# A nanobody against a yeast BolA-like protein

The starting design was a nanobody of 116 residues, modelled against a BolA-like protein from Saccharomycetales. Every structure and outcome here was computed, and none rests on a binding measurement.

Target sequence: MWKIAIRRYTTLGLDPAEKHIYDKLQKALDPKSLFVKDVSGGCGSMYAINIESKAFNGINVVKQHRLVNSILKDEISKWHGLQLVTKPVKD

Starting nanobody: QVQLVESGGGLVQPGGRLRLSCAASGFTSGIIRMQWYRQSPGTERELVAAITIAVGFTDYGDSVKGRFTISRDNAKTTVYLEMNSLKPEDTATYYCSAIRGGVDYWGRGTQVTVSS

Computed backbone of the complex, before any changes:
Amino acid sequence: MWKIAIRRYTTLGLDPAEKHIYDKLQKALDPKSLFVKDVSGGCGSMYAINIESKAFNGINVVKQHRLVNSILKDEISKWHGLQLVTKPVKD
Amino acid sequence: QVQLVESGGGLVQPGGRLRLSCAASGFTSGIIRMQWYRQSPGTERELVAAITIAVGFTDYGDSVKGRFTISRDNAKTTVYLEMNSLKPEDTATYYCSAIRGGVDYWGRGTQVTVSS
């Protein structure tokens, strides 16, 4: 089995760490849209996350961010940075 | 489908306490958030309290913060609203709601009346 074939196994173009974060947010928040990217060049220390979910409806952006932080608390504790955008689902 | 049944409403004096319950049944796997709304006649529905099921994260409307507490049971199919220091302005129909699969589900409501 070739190393290139193993890398192509990630069906969403996500590396294993990105996929872990993606799957965790998908399960907890069932988002309408979700983007997860390691922006540290593959080092796993800085992420960009954009997420749209009905779980954010009726709560302010500070609390939306706190909700994401509570879901990813173990992961974020190991990161140097997070670029986070949250959106409620508009009617 | 998800069915929601509220209970615990009633008549109480100002300063009193009530505990509302909302039992979810049916296809409850995949509920991500449960919440309480309230509505008085002639007004729009107002978010009272919400809880994110996976992590227990809570949020409250400003008018009830510090007086009301939302919680869930261990099975995560029932949520509660503990209402303390009730005021006449808390008089409303209280509706339980759940979010599953991008869809909002609603109970029939339970009446809370705060009057001396």

Residues are numbered sequentially along each chain, without an antibody numbering scheme.

The binder's CDR2 lay along a target helix, with Thr52 against Leu67, Val55 against Ile71, and Phe57 across Lys63, Arg66 and Leu67. Nearby, binder Ala54 touched target Ala28, and binder Asp59 rested on target Ile59 while forming a salt bridge with Lys63.

In CDR1, Ile32 packed on target Leu29 and Asp30, and Arg33 hydrogen-bonded to the backbone of target Ala55 and Asn57. CDR3 gathered around target Lys54, offering packing from Ile99, a backbone hydrogen bond from Gly102 and a salt bridge from Asp104.

Mutations are always in the binder. Each variant was made from, and compared with, the current lead, which at first was the starting design.

## CDR2 and the helix around target Leu67

Thr52Ala together with Phe57Asp was strongly disfavored by the calculation. Both original side chains had packed on target Leu67, and the variant found no reliable pose. Trimming one and putting a charge at the other probably stripped away nonpolar contact, though their effects could not be separated.

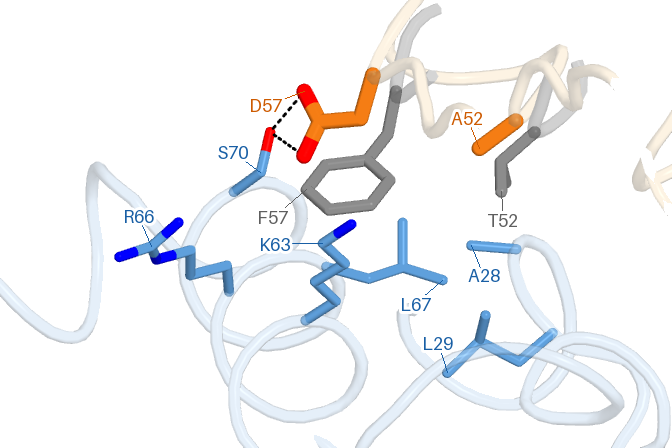
Phe57Asp and Thr52Ala near target Lys63, Arg66 and Leu67, with old side chains gray, new ones orange and target residues blue. Throughout, dashed lines are the polar contacts of just the one model drawn; only those that persist from model to model count as bonds in the text.

The calculation also disfavored Phe57Leu, though less severely. Leucine still touched target Arg66 and Leu67 but no longer reached Lys63. New contacts, from binder Val55 to target Ser70 and binder Gly102 to target Asp30, did not compensate. A broad aromatic ring seemed to cover this helix better than a smaller branched chain.

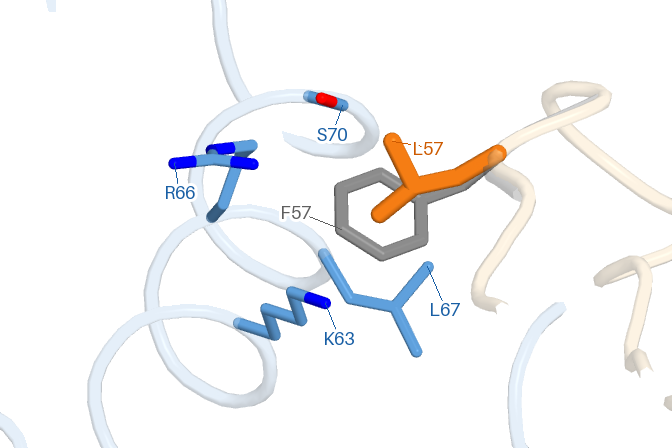
Phe57Leu beside target Lys63, Arg66, Leu67 and Ser70.

Val55Leu was heavily disfavored. Valine had packed on target Ile71, whereas with leucine the complex could not be placed with confidence. Both are hydrophobic, so the likelier difficulty was leucine's extra length.

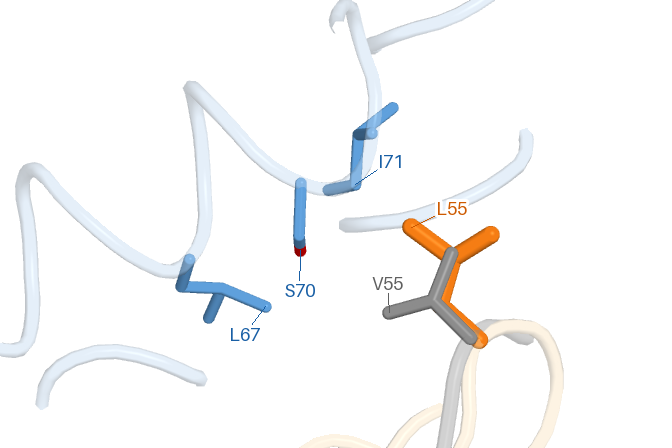
Val55Leu, laid onto the earlier design's pose, with target Leu67, Ser70 and Ile71.

## Around target Lys63 and Lys54

Pairing Asp59Glu with Gly101Phe was strongly disfavored, and no dependable pose emerged. The aspartate had formed the salt bridge to target Lys63, while the glycine had only grazed target Asp30. A longer acid may have misplaced the charge, or the new ring may have disturbed CDR3.

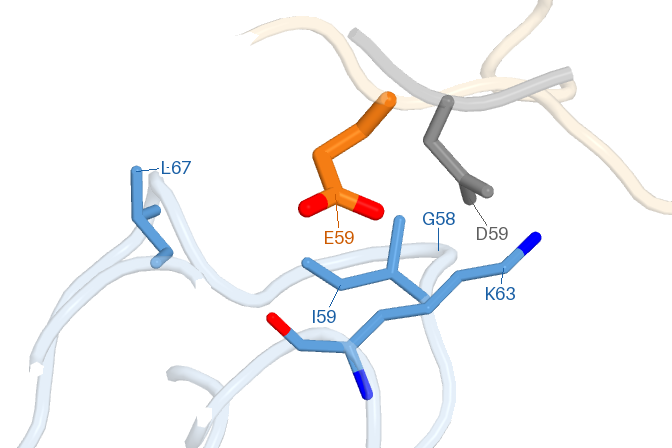
Asp59Glu near target Gly58, Ile59, Lys63 and Leu67.

Asp104Met, too, was disfavored by a wide margin. Methionine has no charge with which to replace the salt bridge to target Lys54, and the model no longer settled on a binding arrangement.

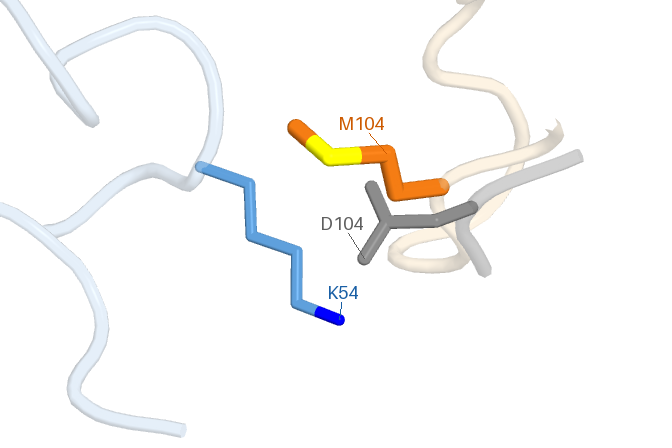
Asp104Met next to target Lys54.

The gentler substitution Asp104Asn was plainly disfavored. Asparagine nearly matches aspartate in shape, and the complex kept a pose, but the salt bridge gave way to faint contact with target Lys54 and Asp91. Together, these two variants suggested that the negative charge itself mattered.

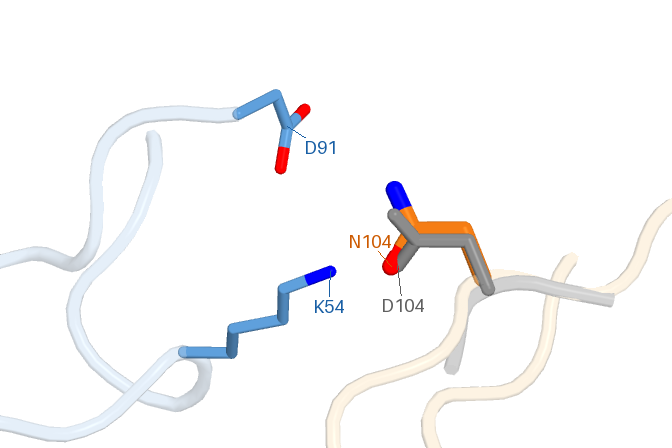
Asp104Asn with target Lys54 and Asp91.

The calculation disfavored the combination of Phe57Gln and Gly102Leu. Glutamine kept contact with target Arg66 and Leu67 but not Lys63, and leucine packed on target Lys32 and Lys54 in place of glycine's hydrogen bond. Binder Tyr60 gained a backbone hydrogen bond to Lys63, but binder Asp59 lost its hold on that lysine, and binder Arg33 lost its bond to target Asn57. Either mutation could have loosened this polar network.

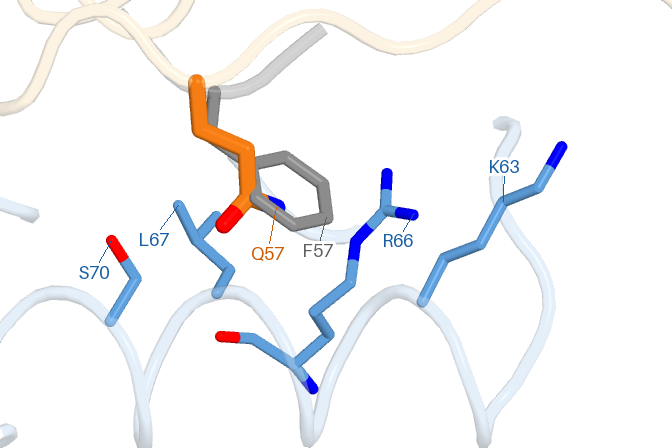
Phe57Gln against target Lys63, Arg66, Leu67 and Ser70.

Asp59Tyr with Gly102Leu was sharply disfavored and yielded no trustworthy pose. Tyrosine could not form aspartate's salt bridge to target Lys63. Since Gly102Leu had still allowed a pose in the previous variant, suspicion fell on the tyrosine, although it was never tested alone.

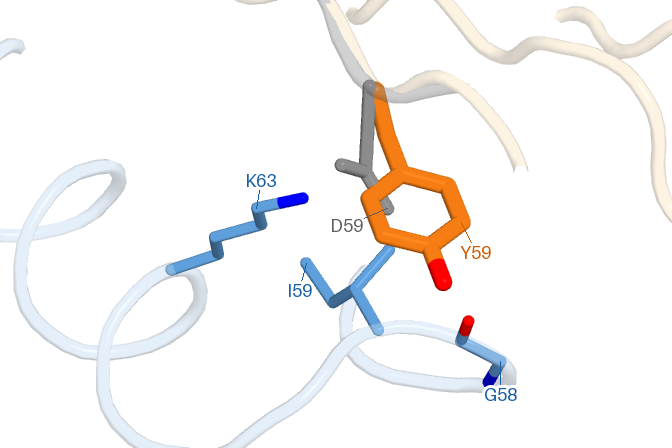
Asp59Tyr, laid onto the earlier design's pose, near target Gly58, Ile59 and Lys63.

## CDR1 and the target backbone

Arg33Lys was strongly disfavored by the calculation. Arginine had hydrogen-bonded to the backbone of both target Ala55 and Asn57, and with lysine the pose became uncertain. Charge was conserved, so the site probably depended on the reach and multiple hydrogen-bond donors of arginine's guanidinium group.

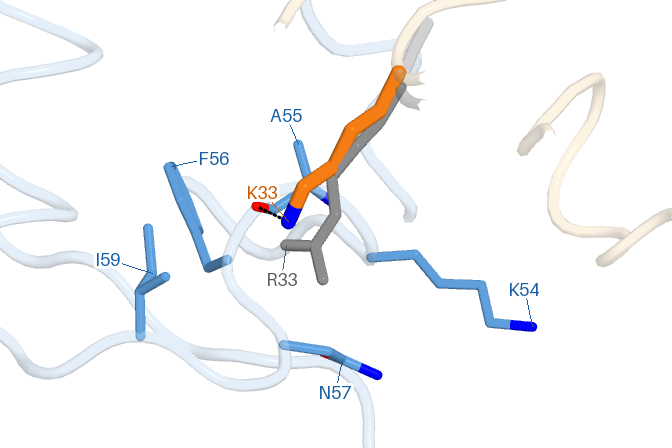
Arg33Lys beside target Lys54, Ala55, Phe56, Asn57 and Ile59.

## The CDR3 turn and the patch at target Ala28

Ala54Gln combined with Gly102Ser was heavily disfavored, leaving no clear pose. The alanine had packed on target Ala28, and the glycine had bonded to target Lys54. A polar amide might have suited the small nonpolar patch poorly, or serine might have strained the turn.

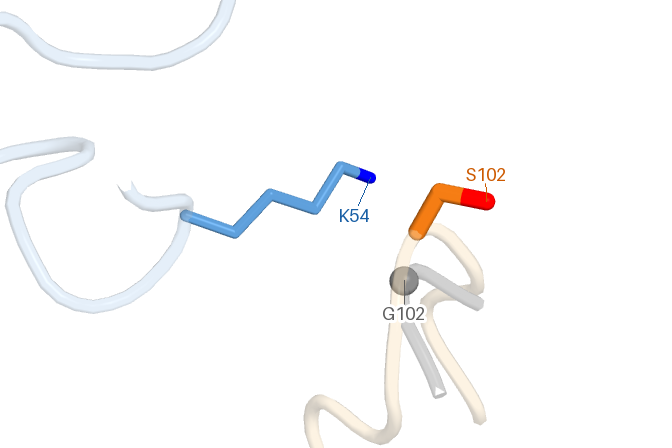
Gly102Ser near target Lys54.

On its own, Gly102Asn was also strongly disfavored, and no convincing complex formed. Glycine's bond to target Lys54 had needed no side chain. Adding one may have crowded the loop or restricted backbone angles that glycine adopts easily.

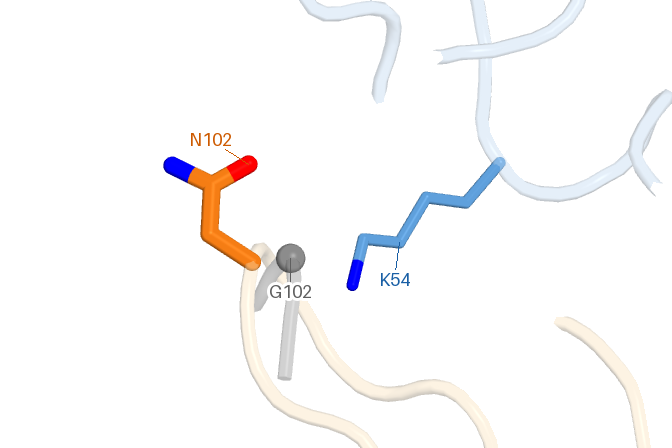
Gly102Asn, laid onto the earlier design's pose, with target Lys54.

Ala54Leu with Gly101Lys was favored by the calculation, and this variant became the current lead. Leucine kept alanine's contact with target Ala28 and extended it to Lys27, whose long side chain offers nonpolar surface. The new lysine, like the glycine before it, only brushed target Asp30. The contacts pointed toward the leucine, but an electrostatic contribution from the lysine could not be excluded.

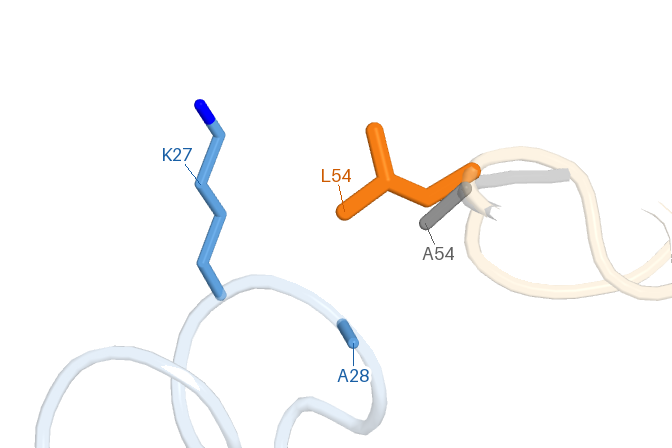
Ala54Leu against target Lys27 and Ala28.

From this lead, Lys101Arg was disfavored. The lysine's marginal contact with target Asp30 became a backbone hydrogen bond, so the contacts did not explain the decline.

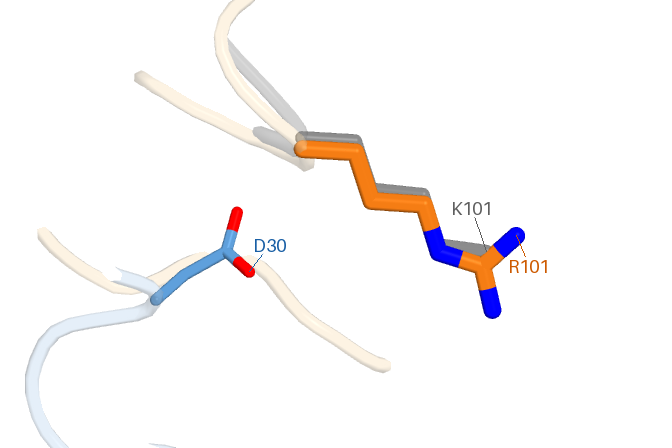
Lys101Arg beside target Asp30.

## The helix face and the flanks of target Lys54

The calculation strongly disfavored Phe57Gly. Removing the ring that had lain across target Lys63, Arg66 and Leu67 left no credible pose. Leucine and glutamine had preserved some of that coverage, consistent with a need for substantial packing surface here.

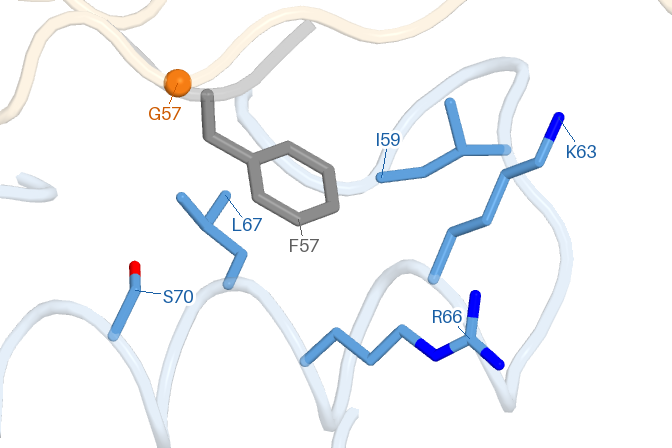
Phe57Gly with target Ile59, Lys63, Arg66, Leu67 and Ser70.

Ile99Tyr was disfavored by a large margin. Isoleucine had packed on target Lys54, and the tyrosine variant could not be docked reliably. The ring was perhaps too bulky for the space beside that lysine.

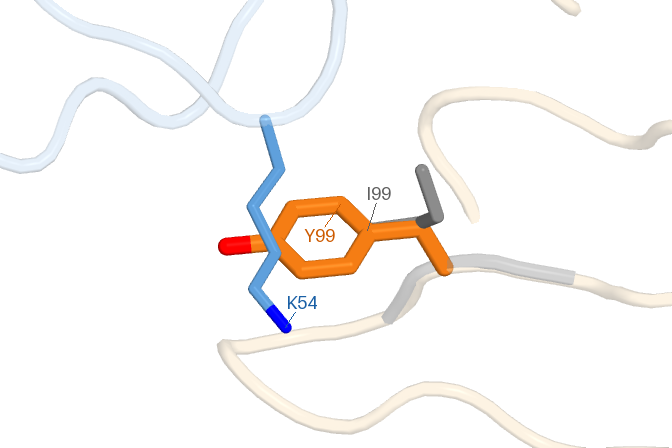
Ile99Tyr, laid onto the earlier design's pose, next to target Lys54.

Gly102Glu was plainly disfavored. Glutamate packed on target Lys32 and Lys54, but formed no salt bridge with either, and the backbone hydrogen bond disappeared. Every variant with a side chain here had fared worse, suggesting that the turn needed glycine's small size or flexibility.

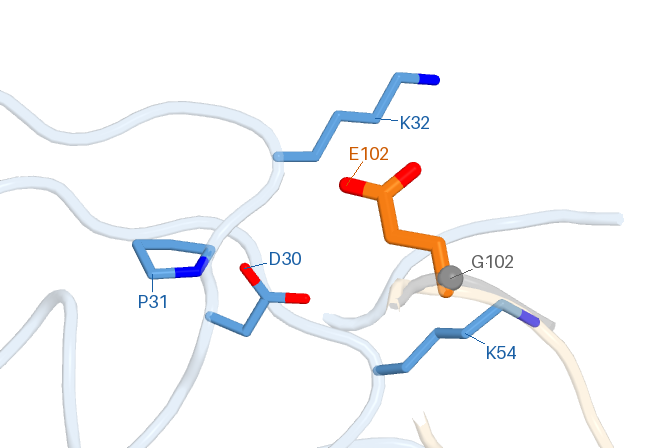
Gly102Glu among target Asp30, Pro31, Lys32 and Lys54.

## CDR2 from target Ala55 to Ile71

The calculation favored Thr52Tyr, which was carried into the current lead. Threonine had touched only target Leu67. Tyrosine kept that contact, packed on target Ala55 and hydrogen-bonded to its backbone, probably because a long ring tipped with a hydroxyl could span the two sites.

There were losses as well. Binder Arg33 stopped packing on target Ala55, binder Phe57 left target Lys63, and binder Gly102 gave up its bond to target Lys54. Those particular contacts were evidently dispensable in this setting.

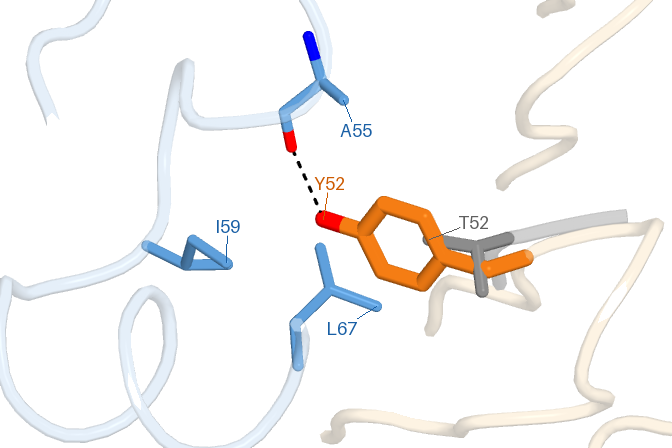
Thr52Tyr with target Ala55, Ile59 and Leu67.

Val55Pro was neither favored nor disfavored to any real extent, so valine stayed. Proline retained the contact with target Ile71 and added Ser70. Set beside the leucine result, this suggested room for a compact nonpolar residue but little more.

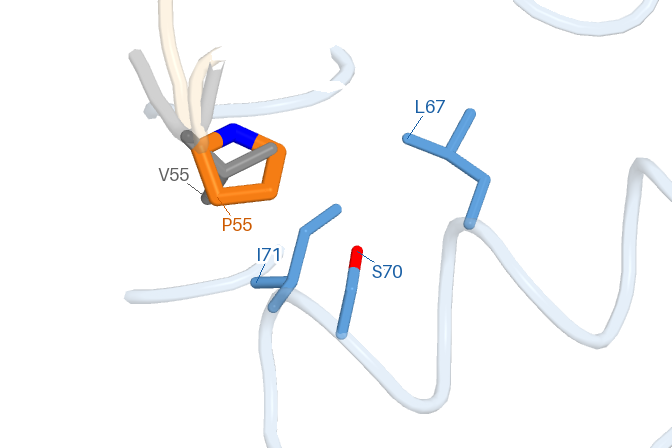
Val55Pro against target Leu67, Ser70 and Ile71.

Gly56Asp was favored by the calculation and joined the current lead. Neither glycine nor aspartate made a lasting contact with the target, although neighboring binder Val55 now packed on target Ser70. The aspartate may have adjusted the loop's shape or complemented the positively charged helix from a distance, but the contacts established neither explanation.

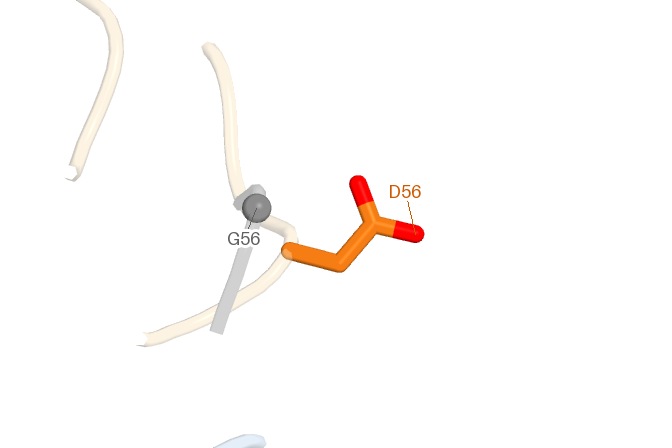
Gly56Asp, with no target residue close enough to be drawn.

## What this target wants from a binder

The best design overall carried Thr52Tyr, Ala54Leu, Gly56Asp and Gly101Lys. The calculation strongly favored it over the start and modelled its interface with confidence.

Final nanobody: QVQLVESGGGLVQPGGRLRLSCAASGFTSGIIRMQWYRQSPGTERELVAAIYILVDFTDYGDSVKGRFTISRDNAKTTVYLEMNSLKPEDTATYYCSAIRKGVDYWGRGTQVTVSS

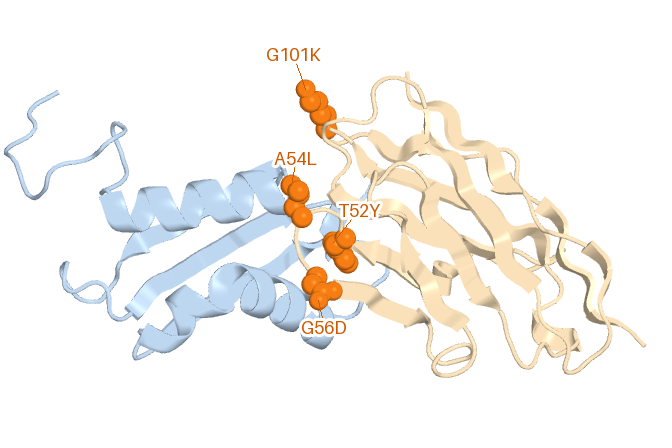
The whole final complex, with the target pale blue, the binder pale orange and side chains that differ from the start as orange spheres.

In this model, binder Ile32 still packed on target Leu29 and Asp30, and binder Gly102 made its backbone hydrogen bond to Asp30. The framework also contributed, with Leu47 on target Gly58 and the Tyr60 backbone bonded to target Lys63.

The predictions favored a close-fitting, largely nonpolar CDR2. That meant tyrosine at binder position 52 to span target Ala55 and Leu67, phenylalanine at 57 over target Arg66 and Leu67, and compact valine or proline at 55 against target Ile71. Aspartate helped at 56 without a steady contact, while leucine at 54 and lysine at 101 were supported only as a pair.

Around that core, the predictions favored keeping binder Arg33 for the target backbone, Ile99 and Asp104 for target Lys54, and glycine at 102. Binder Asp59, paired with target Lys63, also looked worth keeping, though it was changed only in double mutants. They argued against shrinking position 57, lengthening 55, enlarging 99, neutralizing 104 or adding a side chain at 102. Even the conservative exchanges Arg33Lys and Lys101Arg were disfavored, so chemical similarity alone was a poor guide to the predicted fit.